# Designing an antibody Fv against a Flavobacteriaceae tetratricopeptide repeat protein

Target: MKTKLTILFFALSSTLMVAQKKLADKFFENYAYIKATELYQEAVKKGDSSEHVLTRLGDCYYNNSKSKEAALWYGKAVNKYKNVNPEYLFKYIQTLRSLGNYEEADKWLAKF

Starting Fv, with VH and VL each numbered sequentially: VH: EVQLVESGGGLIQPGGSLRLSCAASGLTVSSNDMSWVRQAPGKGLEWVSVIYSGGNIYYADSVKGRFTISRDNSKNTLYLQMNSLRAEDTAVYYCARDAGEKDSWGQGTLVTVSS VL: DIQMTQSPSSLSASVGDRVTITCQASQDVAFPLNWYQQKPGKAPKLLIYDGSSLYTGVPSRFSGSGSGTDFTFTISSLQPEDIATYYCQQLLIAPLTFGQGTRLEIK

Predicted complex (target, then binder):
Amino acid sequence: MKTKLTILFFALSSTLMVAQKKLADKFFENYAYIKATELYQEAVKKGDSSEHVLTRLGDCYYNNSKSKEAALWYGKAVNKYKNVNPEYLFKYIQTLRSLGNYEEADKWLAKF
Amino acid sequence: EVQLVESGGGLIQPGGSLRLSCAASGLTVSSNDMSWVRQAPGKGLEWVSVIYSGGNIYYADSVKGRFTISRDNSKNTLYLQMNSLRAEDTAVYYCARDAGEKDSWGQGTLVTVSS
Amino acid sequence: DIQMTQSPSSLSASVGDRVTITCQASQDVAFPLNWYQQKPGKAPKLLIYDGSSLYTGVPSRFSGSGSGTDFTFTISSLQPEDIATYYCQQLLIAPLTFGQGTRLEIK
Repeated sequence: MKTKLTILFFALSSTLMVAQKKLADKFFENYAYIKATELYQEAVKKGDSSEHVLTRLGDCYYNNSKSKEAALWYGKAVNKYKNVNPEYLFKYIQTLRSLGNYEEADKWLAKF
Repeated sequence: EVQLVESGGGLIQPGGSLRLSCAASGLTVSSNDMSWVRQAPGKGLEWVSVIYSGGNIYYADSVKGRFTISRDNSKNTLYLQMNSLRAEDTAVYYCARDAGEKDSWGQGTLVTVSS
Repeated sequence: DIQMTQSPSSLSASVGDRVTITCQASQDVAFPLNWYQQKPGKAPKLLIYDGSSLYTGVPSRFSGSGSGTDFTFTISSLQPEDIATYYCQQLLIAPLTFGQGTRLEIK
């Protein structure tokens, strides 16, 4: 009985996480970056550290002119994943340059 | 229910090698950020290595070049290959999941490096 | 590398006291910072994750606050079973460094 109930609970939780991520994506696509930030952060706190969530969180901060925060989340994405989409590596480099962190930016530029 | 069970610890002479295993159930090793953490007797926790779900691997400077983290997805098992062991590597070694929430630690396995 | 400096390294308090432990990062770590409790001979147990989120089943007297570089862990009313060593850990960027620990004792 407990095993079947635990499996059902896990399945329902997985469905809610997918719906929440889709909602975050919808807010992001409609330029509601503050709300999207809240939902992507919730996803991270629930254990979603996918490239998509990390880079979108970076984008939320990037598009809100919060360069320090954008650099933190883009940084986590490029350190965690191999072959991150070059668009995000480029955004990370631009963000580092805007913060005056030219040495770190040059390090990542060399990997282009 | 998540369980992480370490094995492979023991007494070894300096310069020797050991391979630690962490058998996982209730989670998929390849879908999680997995770490080795060690604790020398009477000392604090020291992070040793991580293998991220995305594939990237990092090591503490104190073990870089001597230790290798890996995983075998078919066995759902995390490994730590420890070469060129030194006295300062003596510790209890834990495996742990690092994915934003650490709800699982193994019981630890003791590695003693002594002449 | 991000260094985590925990304060104090040890403290004694009475049952019912409010206990505060701080953790300072050498660089901004956003919110991925965990607090652990470890009793002798046991593996660490997660209490607080991501700076302020209470782990499932952890009593509400435990709390965390802060983000960036300065983090605080609080026990609102110390209980006898709270005797342990407490650690913070940043999880933003490897190496995923721990603080040096705070040993908590009951007077």

All structures and outcomes here are computed by a structural model, so they are plausible but untested.

## Step 1: VH S53I

VH S53, in CDR-H2, hydrogen-bonds to target K80. Does S53I give the target a stronger partner?

Yes, a stronger one is predicted, and this becomes the parent, the design later swaps build on. I53 rests against target Y81 and the pose shifts. VH G54 and N56 gain hydrogen bonds to the target backbone, while VL D28 and F31 lose some contact. The benefit may come from this repositioning more than from isoleucine itself.

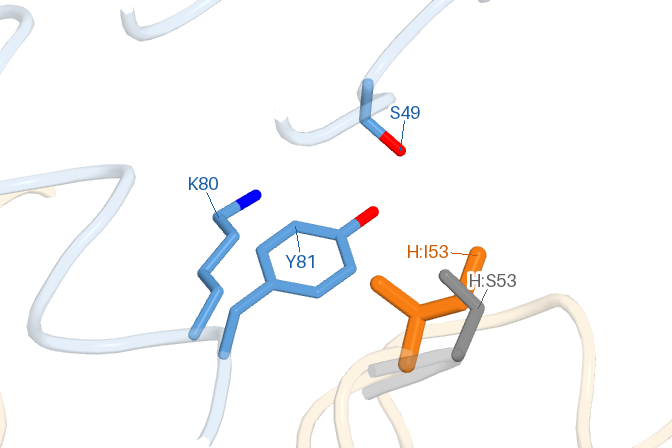
VH S53I near target K80 and Y81, with the old side chain gray, the new one orange and target residues blue. Only one of the repeated predictions is pictured each time, with dashes for its possible hydrogen bonds; some don't hold up in repeat predictions, and the text doesn't count them.

## Step 2: VH G54Y

VH G54 makes a backbone-to-backbone hydrogen bond with target K80. How would you characterise the impact of G54Y on the bound state?

The modelled bound state is greatly destabilised, and the parent stays. The variant cannot be placed reliably. Glycine probably allows a close approach or backbone shape that tyrosine hinders.

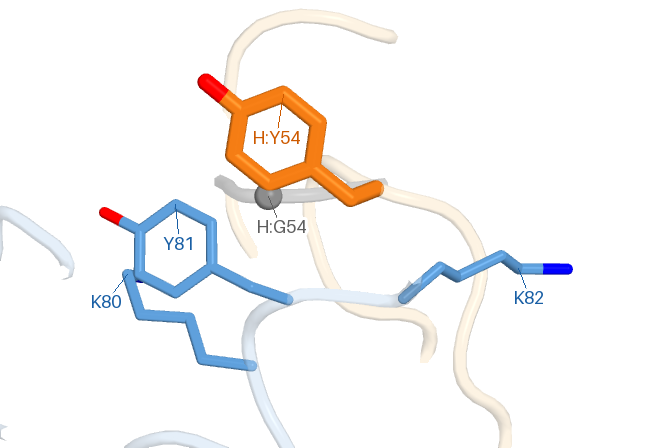
VH G54Y near target K80, Y81 and K82.

## Step 3: VL L92M

VL L92, in CDR-L3, grazes target L72. With L92M, how would the binder fare against the parent?

Likely on par, so the swap is not kept. Methionine sits more fully against L72, but exchanging similarly sized hydrophobic side chains seems to matter little.

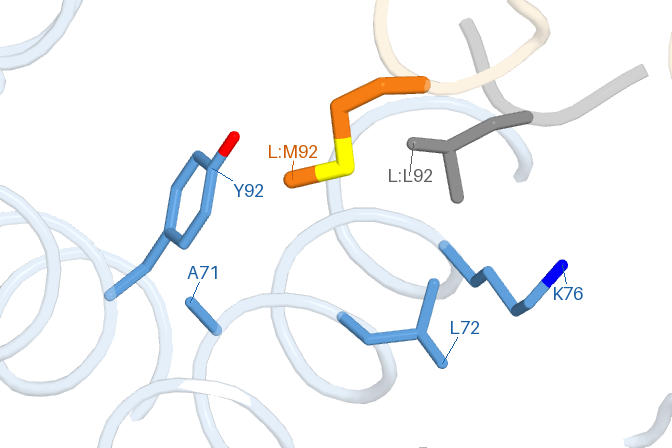
VL L92M near target L72 and K76.

## Step 4: VH Y58H + VH G100Y + VL L96Y

VH Y58 brushes target V78, N79 and W108, while VH G100 and VL L96 make no lasting contact. What is the likely effect of swapping all three?

Likely a large loss in binding, and the parent stays. No dependable pose emerges. The new tyrosines may crowd the CDR3 loops, but no single swap can be blamed.

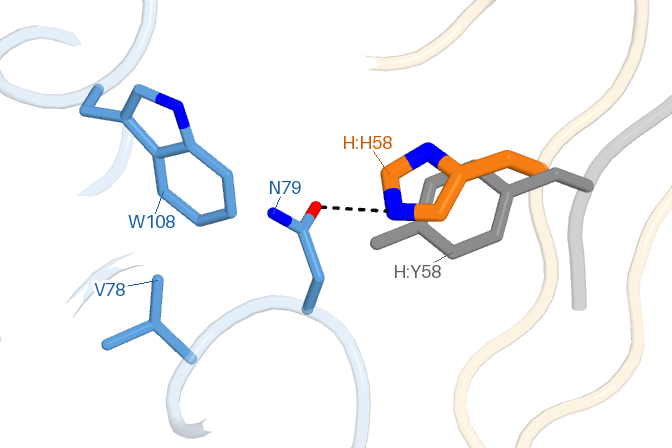
VH Y58H near target V78, N79 and W108.

## Step 5: VH N56K

VH N56 hydrogen-bonds to the backbone of target N79 and Y81 and lies against N79 and K80. Would N56K strengthen binding?

No, binding is predicted to weaken, and the swap is dropped. The pose becomes uncertain. Asparagine's short amide can both donate and accept hydrogen bonds, a fit to the target backbone that lysine probably cannot reproduce.

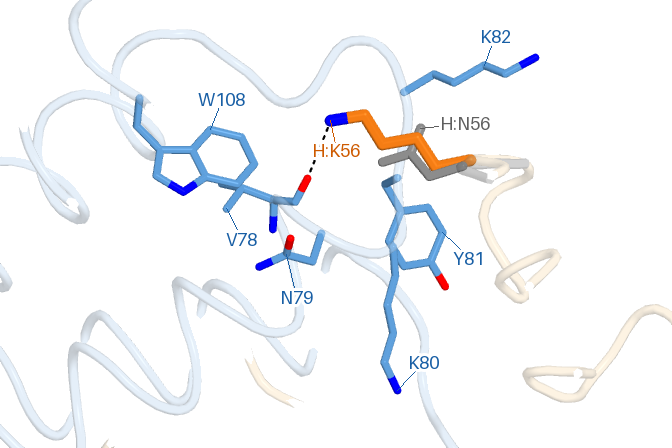
VH N56K near target N79, K80, Y81 and K82.

## Step 6: VH D98L + VH E101G + VL P32F

VH E101 skims target K45, while VH D98 and VL P32 have no steady contact in the parent. Is the effect of these swaps on affinity positive, negative or null?

Strongly positive in the prediction, making this the new parent. F32 nestles against target V44, W73 and K76, while L98 and G101 make no lasting contact. The pose shifts, bringing VL F31 onto target V44 and K45 but breaking VH G54's bond to K80. An aromatic ring filling a largely hydrophobic patch is an attractive explanation, though the CDR-H3 swaps may contribute indirectly.

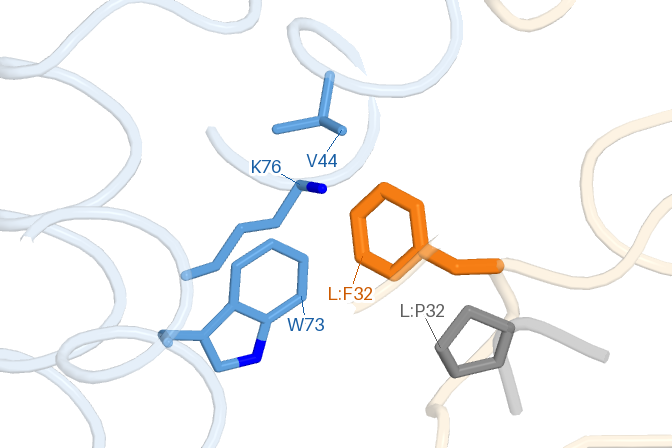
VL P32F near target V44, W73 and K76.

## Step 7: VH D33Q + VH N56D + VL V29Y

VH D33 forms a salt bridge with target K80, VH N56 bonds to the backbone of target N79 and Y81, and VL V29 grazes target L72. Do these swaps make a stronger partner than the parent?

No, a much weaker one is expected, and they are discarded. The model finds no convincing arrangement. Glutamine lacks the salt bridge's charge and aspartate lacks a side-chain hydrogen-bond donor, so either could be responsible, as could tyrosine's bulk.

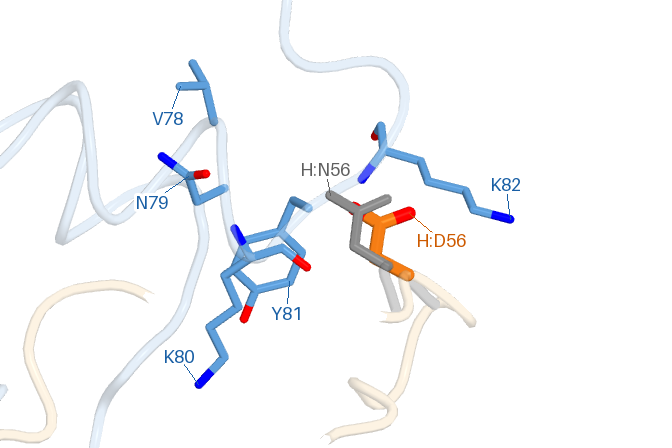
VH N56D near target N79, K80 and Y81, with the variant laid onto the parent's pose.

## Step 8: VH I53S + VH L98D + VL F32P

VH I53 lightly touches target K80 and Y81, VH L98 has no steady contact, and VL F32 lies against target V44, W73 and K76. How does restoring their starting residues affect the bound state?

It is predicted to be heavily destabilised, so the parent stays. The pose is no longer reliable. Losing the F32 ring is a plausible cause, although the accompanying reversions prevent a firm assignment.

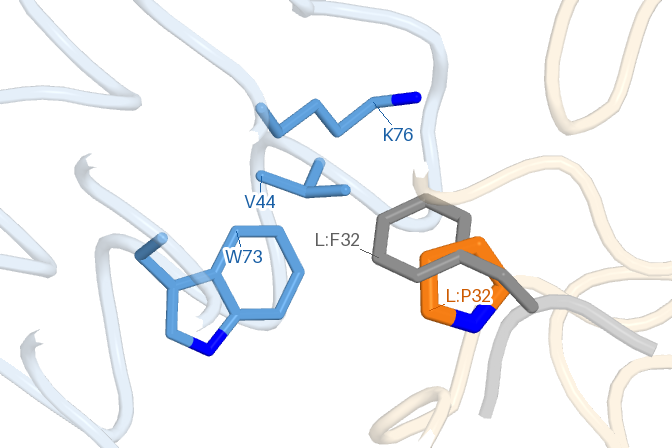
VL F32P near target V44, W73 and K76.

## Step 9: VH N56E + VH L98R + VL L92F

VH N56 bonds to the target backbone, and VH L98 has no steady contact. VL L92 rests against target L72 and K76, with a backbone hydrogen bond to K76. How would this variant fare against the parent?

Likely worse, and it is set aside. E56 lies against target Y81 without asparagine's hydrogen bonds, and R98 finds no partner. F92 keeps leucine's contacts, but VL A30 loses target L72. The changes at either VH 56 or VL 92 could explain the decline.

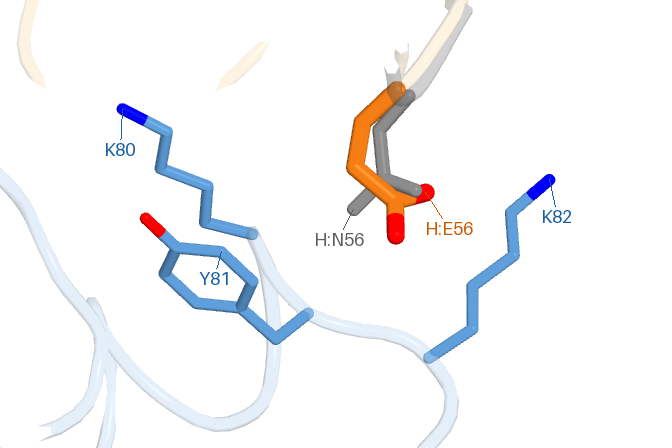
VH N56E near target K80, Y81 and K82, with the parent laid onto the new pose.

## Step 10: VH Y52T

VH Y52 lies against target K80. What is the likely effect of Y52T?

Likely a steep loss in binding, so tyrosine stays. The variant has no well-defined pose. The broad ring probably supports the lysine's long hydrocarbon stem in a way that small threonine cannot.

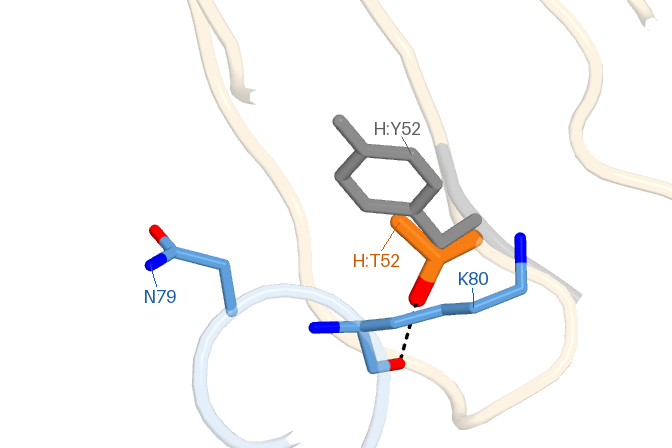
VH Y52T near target N79 and K80.

## Step 11: VH G54V + VH G55P + VL L91P

VH G54 and G55 skim the target around K80 and K82, and the backbone of VL L91 hydrogen-bonds to target K76. Would these swaps strengthen binding?

No, predicted binding weakens sharply, and none is kept. The model cannot settle on a placement. Valine and proline restrict backbone shape and may distort these loops, though their separate effects are unknown.

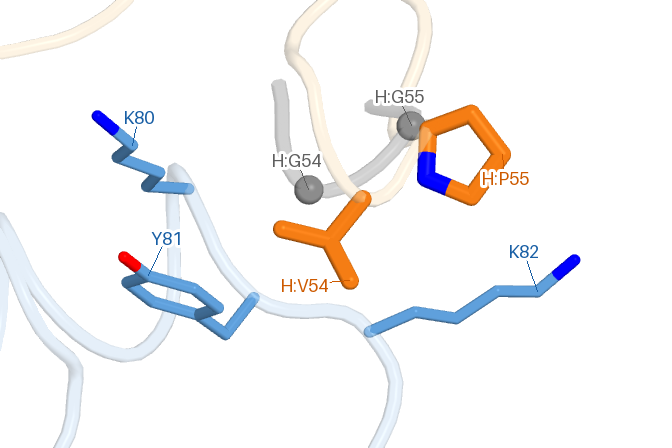
VH G54V + G55P near target K80, Y81 and K82.

## Step 12: VH N32D + VH I53S + VL V29I

VH N32 has no steady contact, VH I53 brushes target K80 and Y81, and VL V29 grazes target L72. Is the effect on affinity positive, negative or null?

Positive in the model, and this becomes the parent. D32 makes no lasting contact, S53 just reaches K80, and I29 still grazes L72. VH Y52 gains a hydrogen bond to target N79, which may help, but the swapped residues' own contacts do not explain the gain. Isoleucine at VH 53 appears dispensable in this setting.

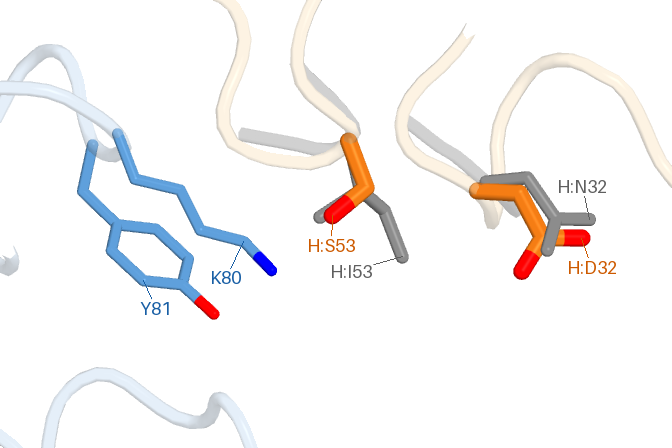
VH I53S + N32D, shown with target K80 and Y81.

## Step 13: VH Y58E + VL I29D + VL I93M

VH Y58 lies against target N79 and hydrogen-bonds to its side chain and backbone. VL I93 also touches N79, and VL I29 grazes target L72. Do these swaps give the target a stronger partner?

No, a far weaker one is predicted, and the parent stays. No trustworthy pose is found. Losing the tyrosine or putting a charge near hydrophobic L72 could each be costly, and methionine's share is unknown.

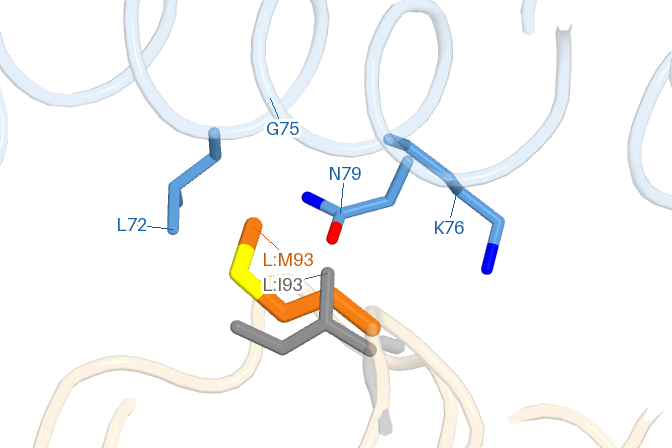
VL I93M near target G75, K76 and N79.

## Step 14: VL L92F

VL L92 contacts target L72 and K76, with a backbone hydrogen bond to K76. What does L92F alone do to the bound state?

The computed bound state is destabilised, so leucine stays. F92 preserves those contacts, but VH Y52 loses target N79 and, as in step 9, VL A30 loses target L72. Unlike flexible methionine, the rigid ring may nudge the surrounding interface out of place.

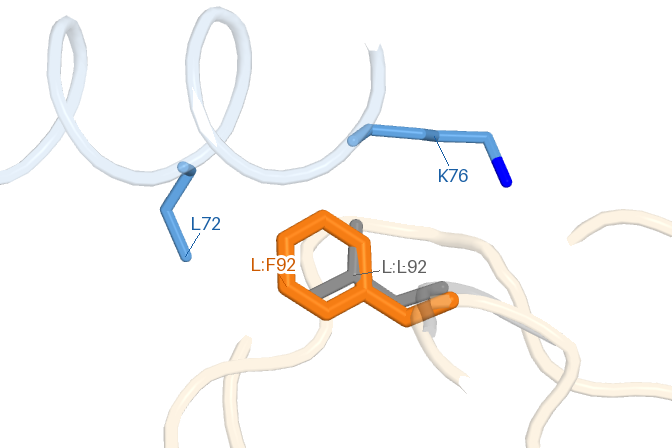
VL L92F near target L72 and K76.

## Step 15: VH G54Y + VH Y58F + VL F31D

VH G54 now bonds backbone-to-backbone with target K82, VH Y58 hydrogen-bonds to target N79, and VL F31 covers target Q41, V44, K45 and W73. How would this variant fare against the parent?

Likely far worse, and it is not kept. Y54 touches target K80 and Y81, and F58 touches target N79 and W108, but both positions lose their hydrogen bonds. D31 makes no steady contact, VL F32 loses target V44, and VL D1 comes near the like-charged target E104. The damage is probably shared among these changes.

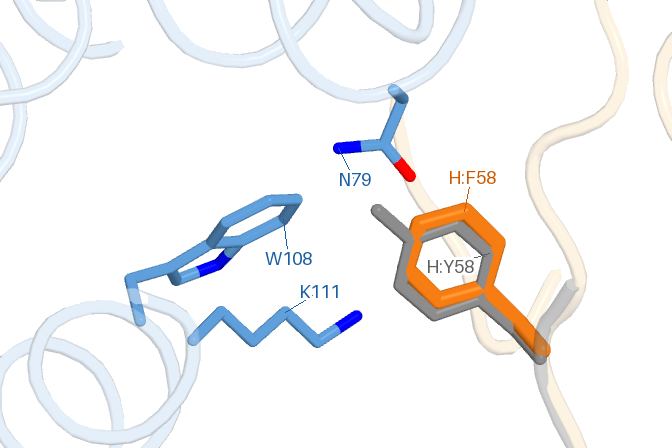
VH Y58F near target N79 and W108, with the parent laid onto the new pose.

## Step 16: VH D33Y + VH Y58H + VL F32G

VH D33 pairs with target K80, VH Y58 bonds to target N79, and VL F32 lies against target V44, W73 and K76. What is the likely effect of these swaps?

Likely a major loss in binding, and the parent stays. The pose cannot be predicted with confidence. A salt bridge, a hydrogen-bonding tyrosine and a hydrophobic ring are replaced together, and any could account for it.

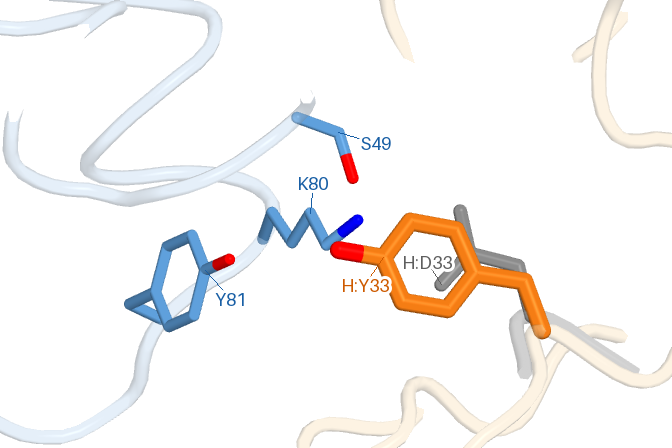
VH D33Y near target K80 and Y81, with the variant laid onto the parent's pose.

## What the predictions favor

The best design comes from step 12. It carries VH N32D + D98L + E101G and VL V29I + P32F, with VH 53 back to serine. It has a confidently modelled interface and is predicted to bind far better than the start.

Final Fv: VH: EVQLVESGGGLIQPGGSLRLSCAASGLTVSSDDMSWVRQAPGKGLEWVSVIYSGGNIYYADSVKGRFTISRDNSKNTLYLQMNSLRAEDTAVYYCARLAGGKDSWGQGTLVTVSS VL: DIQMTQSPSSLSASVGDRVTITCQASQDIAFFLNWYQQKPGKAPKLLIYDGSSLYTGVPSRFSGSGSGTDFTFTISSLQPEDIATYYCQQLLIAPLTFGQGTRLEIK

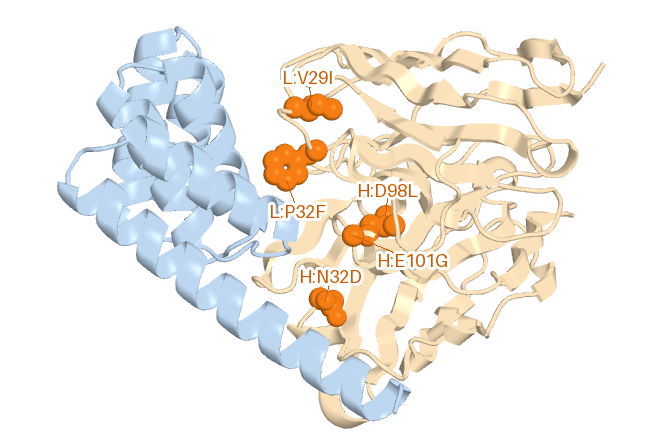
The final complex, with the target pale blue, the binder pale orange and side chains that differ from the start as orange spheres.

On the target's helical surface around V44, W73 and K76, the predictions favor aromatic rings at VL 31 and 32, although neither position is swapped alone. VL 91 and 92 supply backbone hydrogen bonds to target K76. VL 92 suits leucine or methionine, while phenylalanine fares worse.

Along target N79 to K82, they favor precise polar contacts: glycine at VH 54 for a close backbone approach, asparagine at VH 56 for hydrogen bonds, and tyrosine at VH 52 against target N79 and K80. Aspartate at VH 33 for the K80 salt bridge and tyrosine at VH 58 for N79 also look important, though that evidence comes from combined swaps.

The changes to avoid are bulk at VH 54, charge at VH 56, a small side chain at VH 52 and, less certainly, prolines in the contact loops or loss of the VL 31 and 32 rings.